A cysteine sits near the end of a helix in the target, just ahead of a proline in the following loop. It marks one edge of the site considered here, a largely helical surface that mixes hydrophobic, polar and charged side chains. The target is a STAS domain-containing protein from Mycobacterium, possibly one domain of a longer chain, and the binder is a nanobody of 112 residues. Every structure and outcome below is a computed prediction, and none has been measured.

Target sequence: MLVVTADGELDAANALSLGKHVEGELESVSRLIVDLRGLEFFGIQGFSILHRINVMCSRHSVNWVVLAGTEVDRVLRVCDPDGGLPVANSMEAAVATVTRPPRSHLRLVTSR

Starting nanobody: EVQLVESGGGLVQAGGSLRLSCVASGITDSDFAMAWYRQPPGNERDWVATILRSITEYADSVKGRFTVSRDNAKNTLYLQMNSLEPEDTATYYCWDLFNFIWGQGTLVTVSS

Here is the predicted structure of the unmutated complex.
Amino acid sequence: MLVVTADGELDAANALSLGKHVEGELESVSRLIVDLRGLEFFGIQGFSILHRINVMCSRHSVNWVVLAGTEVDRVLRVCDPDGGLPVANSMEAAVATVTRPPRSHLRLVTSR
Amino acid sequence: EVQLVESGGGLVQAGGSLRLSCVASGITDSDFAMAWYRQPPGNERDWVATILRSITEYADSVKGRFTVSRDNAKNTLYLQMNSLEPEDTATYYCWDLFNFIWGQGTLVTVSS
């Protein structure tokens, strides 16, 4: 299980670094927690990086979750209204989410 | 593969306006954010503005003066810059946050 933590402000430079760091680890892990509770700023740039991480985790069959704080929750209400990203609001819930057995529902290919 | 080409930079007097363009070639997706960054001479790149679909965010230093917009039919990102100040002098870059691709930059010089 890999835990990646970001604090302070998530700008383009650290969003890029976060995305590249996570992507480089995905072949060696099956469970990922991205802990963003310490962020003082999170915006559309951060959401786009999380969206990319979601795509890459799906590609590598990695169970993952965003451990969201107040800033991340606020942005996700606007940017991810359909709840496409896996989100938890405590470390206990985050650990439970990524260690859960595969979902009991099969996801069928859908038109978007 | 995606390539980004900025244009519209130049010399402008303080208080003036410029409109920057960033043309994307190749496959793009309007569900991924694009952003404007700027690099003042001798400094690091600073975030300016981000757009995801119709949602926009701006750095505090440019709020009310700059407007980011996107024309998906032309694969073009715009930055309308009004009330320009000498501290806005920088090379301006567009950024594709999903593909991790920068443009080549366009220089804006604001004289007092």

Numbering runs sequentially along each chain and follows no antibody scheme. Swaps and numbered positions always refer to the binder. Each candidate is built on the baseline, the best design up to that point, and is compared with it.

The first candidate makes three swaps: I to M at position 55 in CDR2, and W to F at position 95 and F to W at position 100 in CDR3. The starting design cannot be placed reliably on the target, so the old residues have no known partners. Together the swaps are expected to help, and this becomes the baseline. The binder's M55 now lies against target I44 and C79, and its F95 meets target L16. Its W100 spreads across target L16, G19, K20, I49 and R52. A broad indole plausibly suits that mix of aliphatic groups and long charged side chains, but no single swap can take the credit.

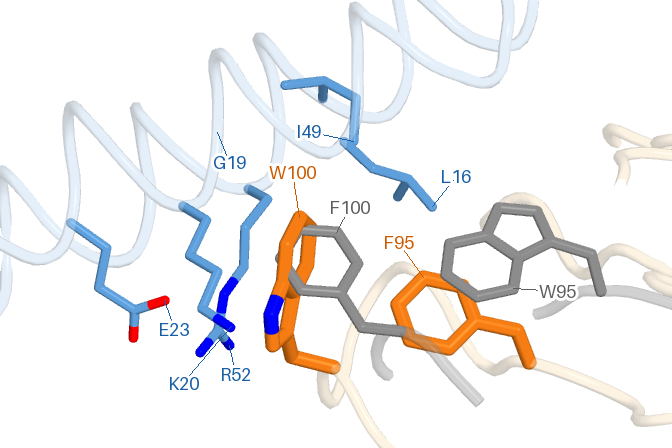
F to W at position 100 and W to F at position 95 near target L16, G19, K20, E23, I49 and R52, with old side chains in gray, new ones in orange and target residues in blue. These views use one predicted model apiece and draw its polar contacts as dashes; the description keeps to bonds found in a majority of the models.

Next comes L to H at position 52, where the CDR2 leucine rests against target I44 and F47. The predicted effect is negative, and the leucine stays. The complex no longer settles into a dependable arrangement. In this baseline, a more polar ring may be a poor substitute for leucine, though there are no new contacts to confirm that.

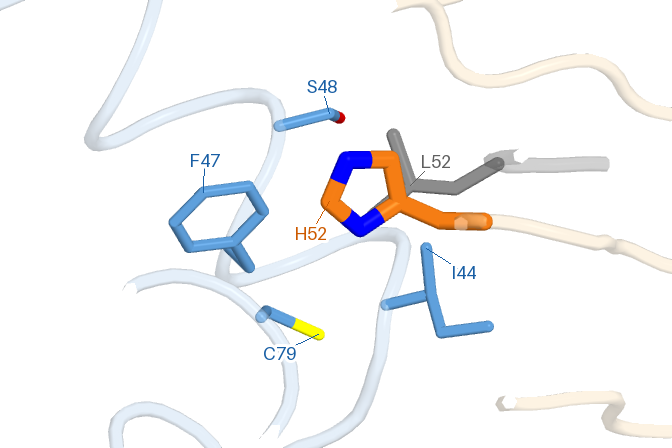
L to H at position 52, with target I44, F47, S48 and C79.

R to Y at position 53 replaces a CDR2 residue that hydrogen bonds to the backbone of target C79. This is expected to hurt and is set aside. The binder's placement becomes uncertain. Arginine is a long, flexible donor, well suited to the free carbonyls at a helix end, and a rigid tyrosine probably cannot reach them in the same way.

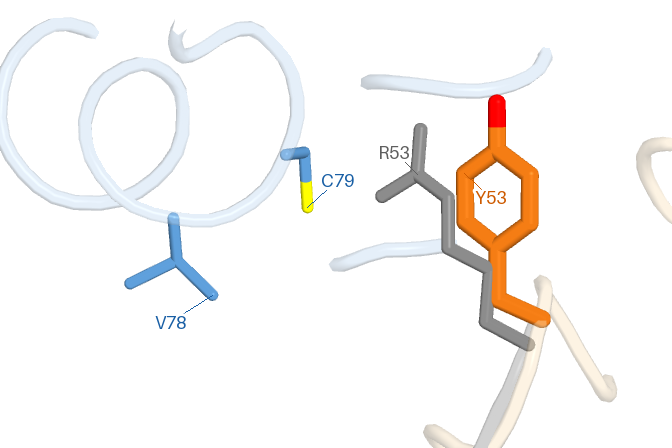
R to Y at position 53, with target V78 and C79.

Three CDR3 swaps follow: F to W at position 95, L to E at position 97 and W to F at position 100. In the baseline, position 95 touches target L16, position 97 touches target Q45 and S48, and position 100 covers the patch around target L16 and I49. The predicted effect is neutral, so the baseline stands. The binder's W95 still meets target L16, its E97 keeps only target S48, and its F100 shifts to target E23 and R52. The binder's F98 also loses target H51. Positions 95 and 100 are back to their starting residues here, so the baseline's aromatic pair does not appear indispensable, although the glutamate could be compensating.

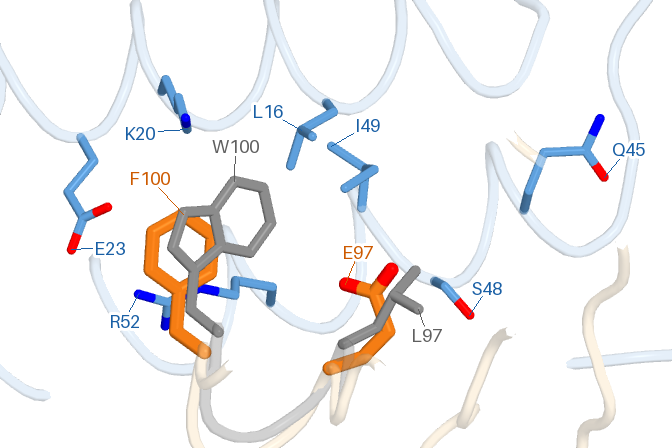
W to F at position 100 and L to E at position 97, with target L16, K20, E23, Q45, S48, I49 and R52.

At position 99 in CDR3, N to E alters a residue that only grazes target R52. The swap is expected to hurt, and the asparagine is kept. No trustworthy docking emerges. An acid beside an arginine looks attractive on paper, and the faint original contact does not explain the result.

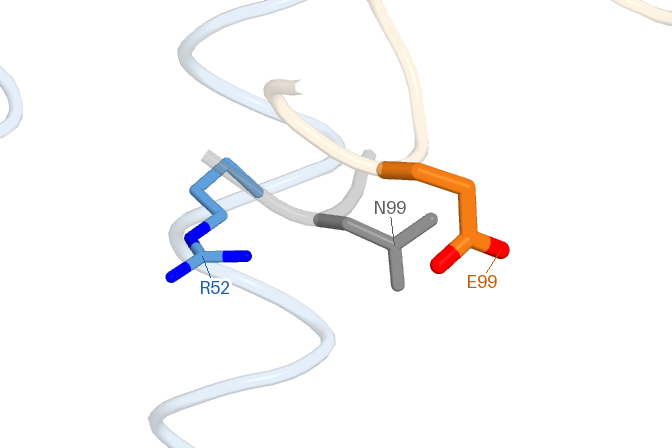
N to E at position 99, with target R52.

L to V at position 52 shortens the side chain that lies on target I44 and F47. The predicted effect is negative, leaving the baseline as it is. The model loses a definite binding mode. Valine is hydrophobic too, but it branches close to the backbone and may not reach far enough.

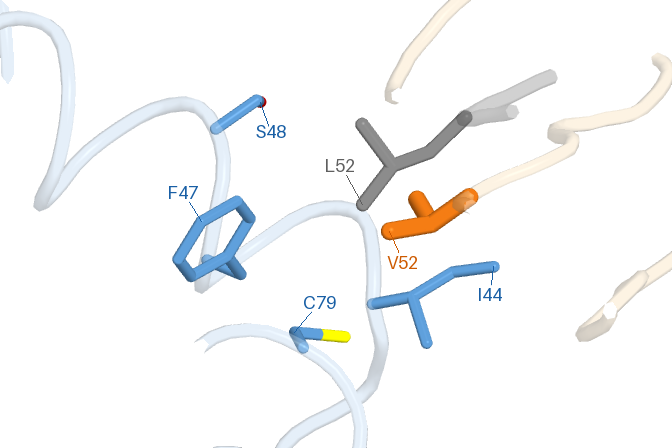
L to V at position 52, with target I44, F47, S48 and C79.

The next swap is T to N at position 50, a CDR2 residue that contacts target I44 and hydrogen bonds to target Q45. It is expected to help greatly and is carried into a new baseline. The asparagine keeps both interactions and also fits against the side of target Q45. Elsewhere, the binder's R53 gains target P81 and its F98 gains target F47. There are losses as well: the binder's Y37 leaves target L16, its M55 leaves target C79, and its R53 gives up the backbone hydrogen bond. An amide can both donate and accept hydrogen bonds, making it a natural partner for glutamine, and the scattered changes suggest that it reseats the binder somewhat.

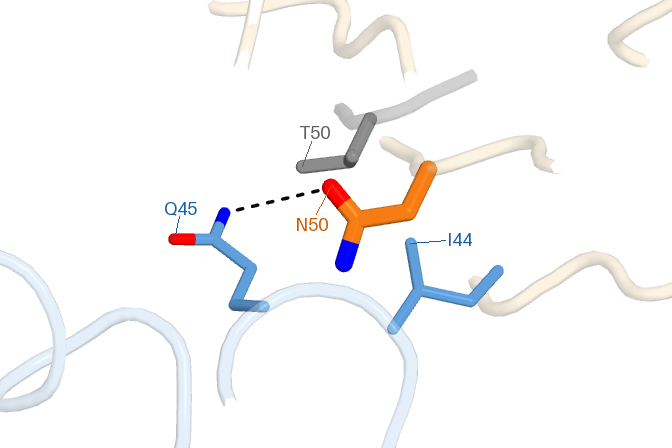
T to N at position 50, with target I44 and Q45.

Another candidate combines R to K at position 53, L to Y at position 97 and N to S at position 99. Beforehand, the arginine leans on target P81, the leucine lightly brushes target I44, Q45 and S48, and the asparagine skims target R52. The predicted effect is strongly negative, and all three are dropped. The lysine finds no lasting partner, the serine remains marginal, and the tyrosine presses against target L16, Q45, S48 and I49. The binder's F32 picks up target H51 and R52, and its A33 backbone bonds to target S48. However, its Y37 loses a hydrogen bond to target Q45, and its F98 loses target F47 and S48. The bulky tyrosine may push the interface out of register, but the loss of the arginine could matter as much.

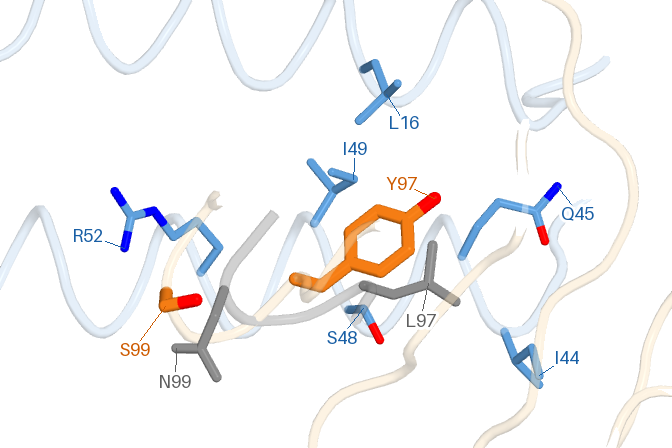
L to Y at position 97 and N to S at position 99, with target L16, I44, Q45, S48, I49 and R52.

L to H at position 52 is now tried on the baseline containing the binder's N50, where the leucine touches target I44, F47 and C79. Here the swap is expected to help, and it joins the baseline. Histidine keeps the same partners, while the binder's R53 recovers its hydrogen bond to the target C79 backbone. Only position 50 separates this candidate from the earlier histidine one, so the value of the swap depends on that neighbor. The seating that comes with asparagine may let a compact ring fit while leaving the arginine better aligned.

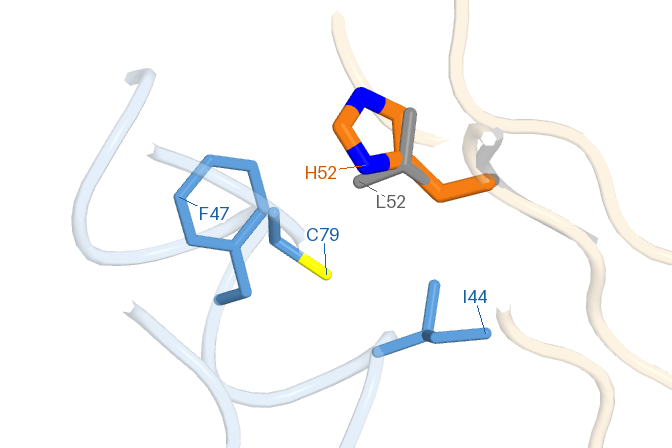
L to H at position 52, with target I44, F47 and C79.

N to D at position 99 puts a charge on the residue that skims target R52. The predicted effect is neutral, and the swap is not adopted. Aspartate makes the same glancing contact, so the opposite charges apparently do not form a useful pair.

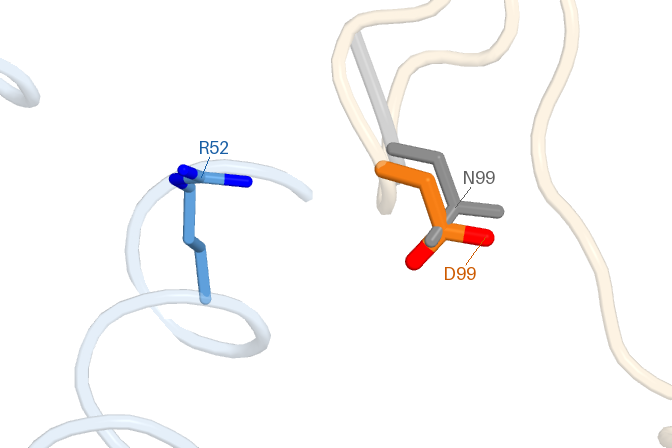
N to D at position 99, with target R52.

In CDR1, F to L at position 32 changes a residue with no persistent target partner. It is expected to make little difference, and the baseline is retained. Leucine also stays clear of the target, consistent with a position outside the interface.

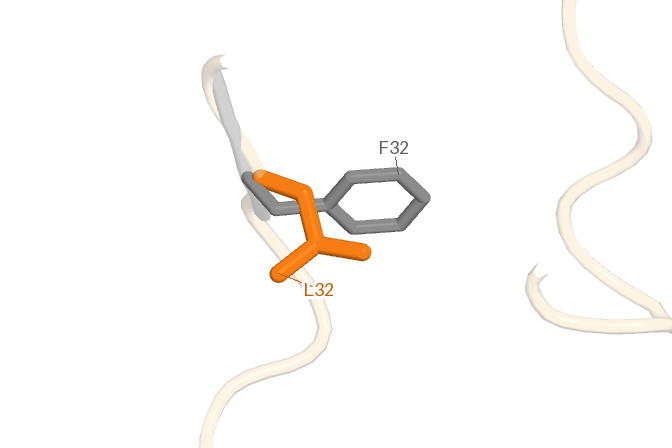
F to L at position 32, with no target residue near enough to be drawn.

The following candidate carries A to Y at position 33, A to Q at position 35 and L to Y at position 97. The two CDR1 alanines sit at the fringe of target I44 and Q45 respectively, and the leucine grazes target I44, Q45, S48 and R52. This set is expected to hurt badly and is discarded. The binder no longer has a credible position on the target. All three side chains grow beside the same helix, so crowding is a likely cause. Tyrosine at position 97 has now appeared in two poor candidates, though never alone.

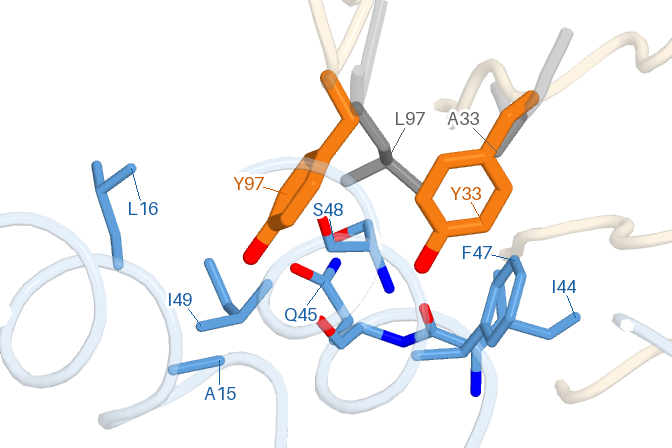
L to Y at position 97 and A to Y at position 33, with the variant laid onto the baseline's pose beside target A15, L16, I44, Q45, F47, S48 and I49.

H to F at position 52 exchanges the ring that sits against target I44, F47 and C79. The predicted effect is negative, so histidine remains. Phenylalanine reaches the same residues, but the binder's R53 stops lying against target C79 and P81. The slightly larger, nonpolar ring may disturb its neighbor, which suggests that fit matters more here than hydrophobicity.

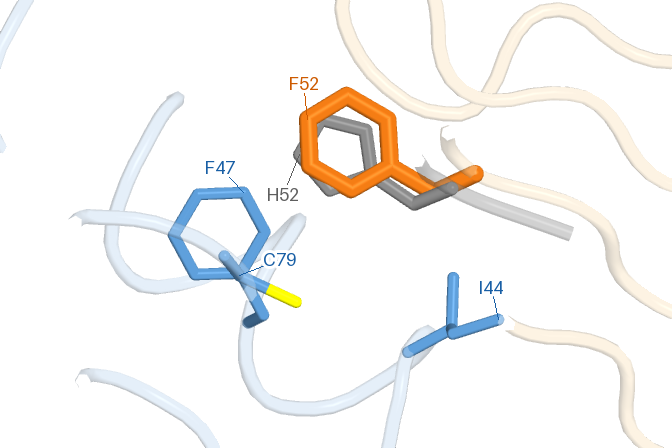
H to F at position 52, with target I44, F47 and C79.

S to G at position 54 removes a CDR2 side chain that makes only slight contact with target V78. The swap is expected to hurt considerably and is not kept. Glycine has no stable contact, and the binder's R53 loses its hydrogen bond to the target C79 backbone. The serine probably matters for loop shape, with glycine allowing too much freedom next to the arginine.

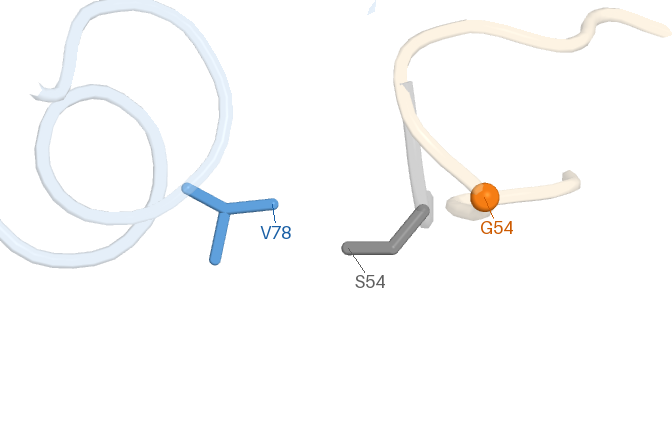
S to G at position 54, with target V78.

With E to N at position 57, the outgoing CDR2 glutamate lies along target G43 and I44 and hydrogen bonds to the I44 backbone. The predicted effect is strongly negative, and the glutamate is retained. The binding geometry becomes unresolved. Target I44 is at the start of a helix, where exposed backbone NH groups welcome a carboxylate. Asparagine is both shorter and uncharged, and either difference could be responsible.

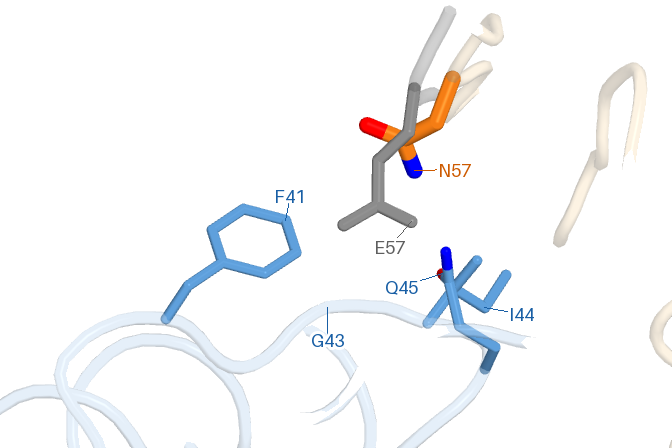
E to N at position 57, with target F41, G43, I44 and Q45.

A to G at position 33 takes away a methyl group that just reaches target I44. This is expected to hurt severely, and the baseline holds. No reliable complex is obtained. So light a contact hardly explains so large an effect, and the alanine may also steady the binder's own backbone.

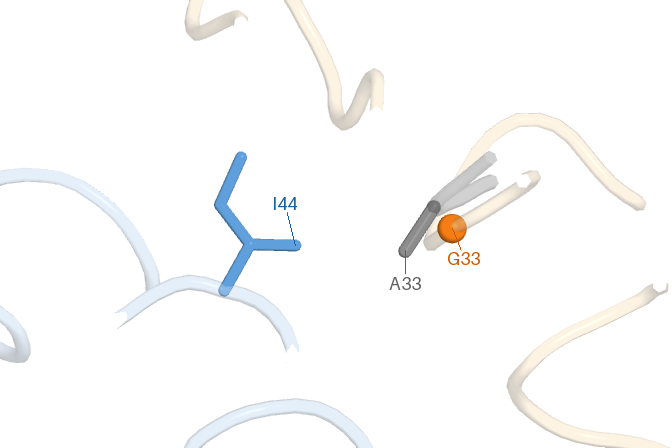
A to G at position 33, with target I44.

E to D at position 57 shortens the side chain that contacts target G43 and I44 and bonds to the I44 backbone. The predicted effect is large and negative, so the swap is left behind. The binder again lacks a well-defined placement. Since aspartate keeps the charge, charge alone is evidently not enough, and both shorter residues probably fall short of the helix backbone.

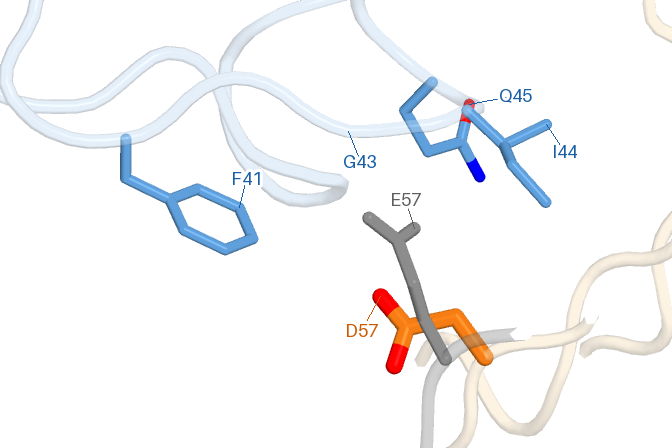
E to D at position 57, with target F41, G43, I44 and Q45.

A further candidate brings together S to G at position 30, M to L at position 34 and N to D at position 99. Neither CDR1 residue has a regular target contact, and the asparagine only skims target R52. The predicted effect is neutral, and the baseline is unchanged. The glycine and leucine remain off the target and the aspartate stays peripheral, as might be expected for changes outside the main contact surface.

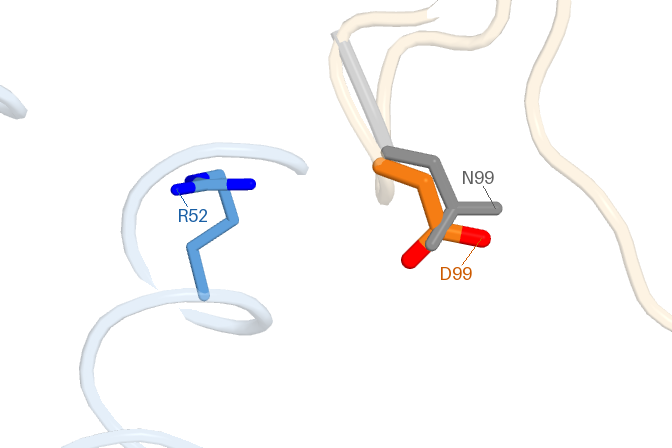
N to D at position 99, with target R52.

The best design overall is the baseline formed when histidine joins asparagine in CDR2. It carries T to N at position 50, L to H at position 52, I to M at position 55, W to F at position 95 and F to W at position 100. Its modelled interface is confident, and its predicted binding is far better than that of the start.

Final nanobody: EVQLVESGGGLVQAGGSLRLSCVASGITDSDFAMAWYRQPPGNERDWVANIHRSMTEYADSVKGRFTVSRDNAKNTLYLQMNSLEPEDTATYYCFDLFNWIWGQGTLVTVSS

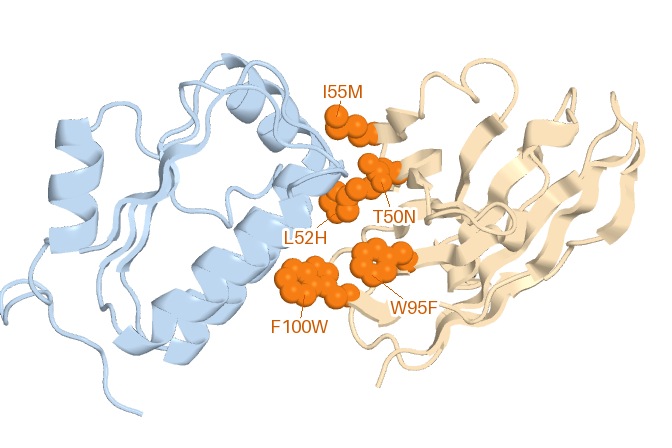
The whole final complex, with the target in pale blue, the binder in pale orange and the side chains that differ from the start as orange spheres.

The predictions favor a binder that closely surrounds target I44 and Q45, mainly with CDR2. Position 50 prefers an asparagine that hydrogen bonds to target Q45, as the binder's framework Y37 also does. Position 57 needs the reach of glutamate to meet the target I44 backbone. With the asparagine in place, position 52 does best with histidine against target I44, F47 and C79. Arginine at position 53 engages target C79 and P81, apparently supported by serine at position 54, while methionine at position 55 covers target I44 and V75.

Aromatic side chains complete the modelled interface. The binder's F98 lies on target F47, S48 and H51 and makes a backbone hydrogen bond with target R52, and its framework W47 touches target A12. Its W100 covers the patch around target L16 and I49, although the need for tryptophan there is not established.

The predictions argue against glycine at positions 33 and 54, shorter side chains at position 57, valine or phenylalanine at position 52, tyrosine at position 53, and added bulk across positions 33, 35 and 97 together. An acid at position 99 brings no predicted gain, while positions 30, 32 and 34 tolerate the swaps tried. A light contact does not make a position safe to change, and a swap that looks unfavorable may deserve another try once a neighbor has changed.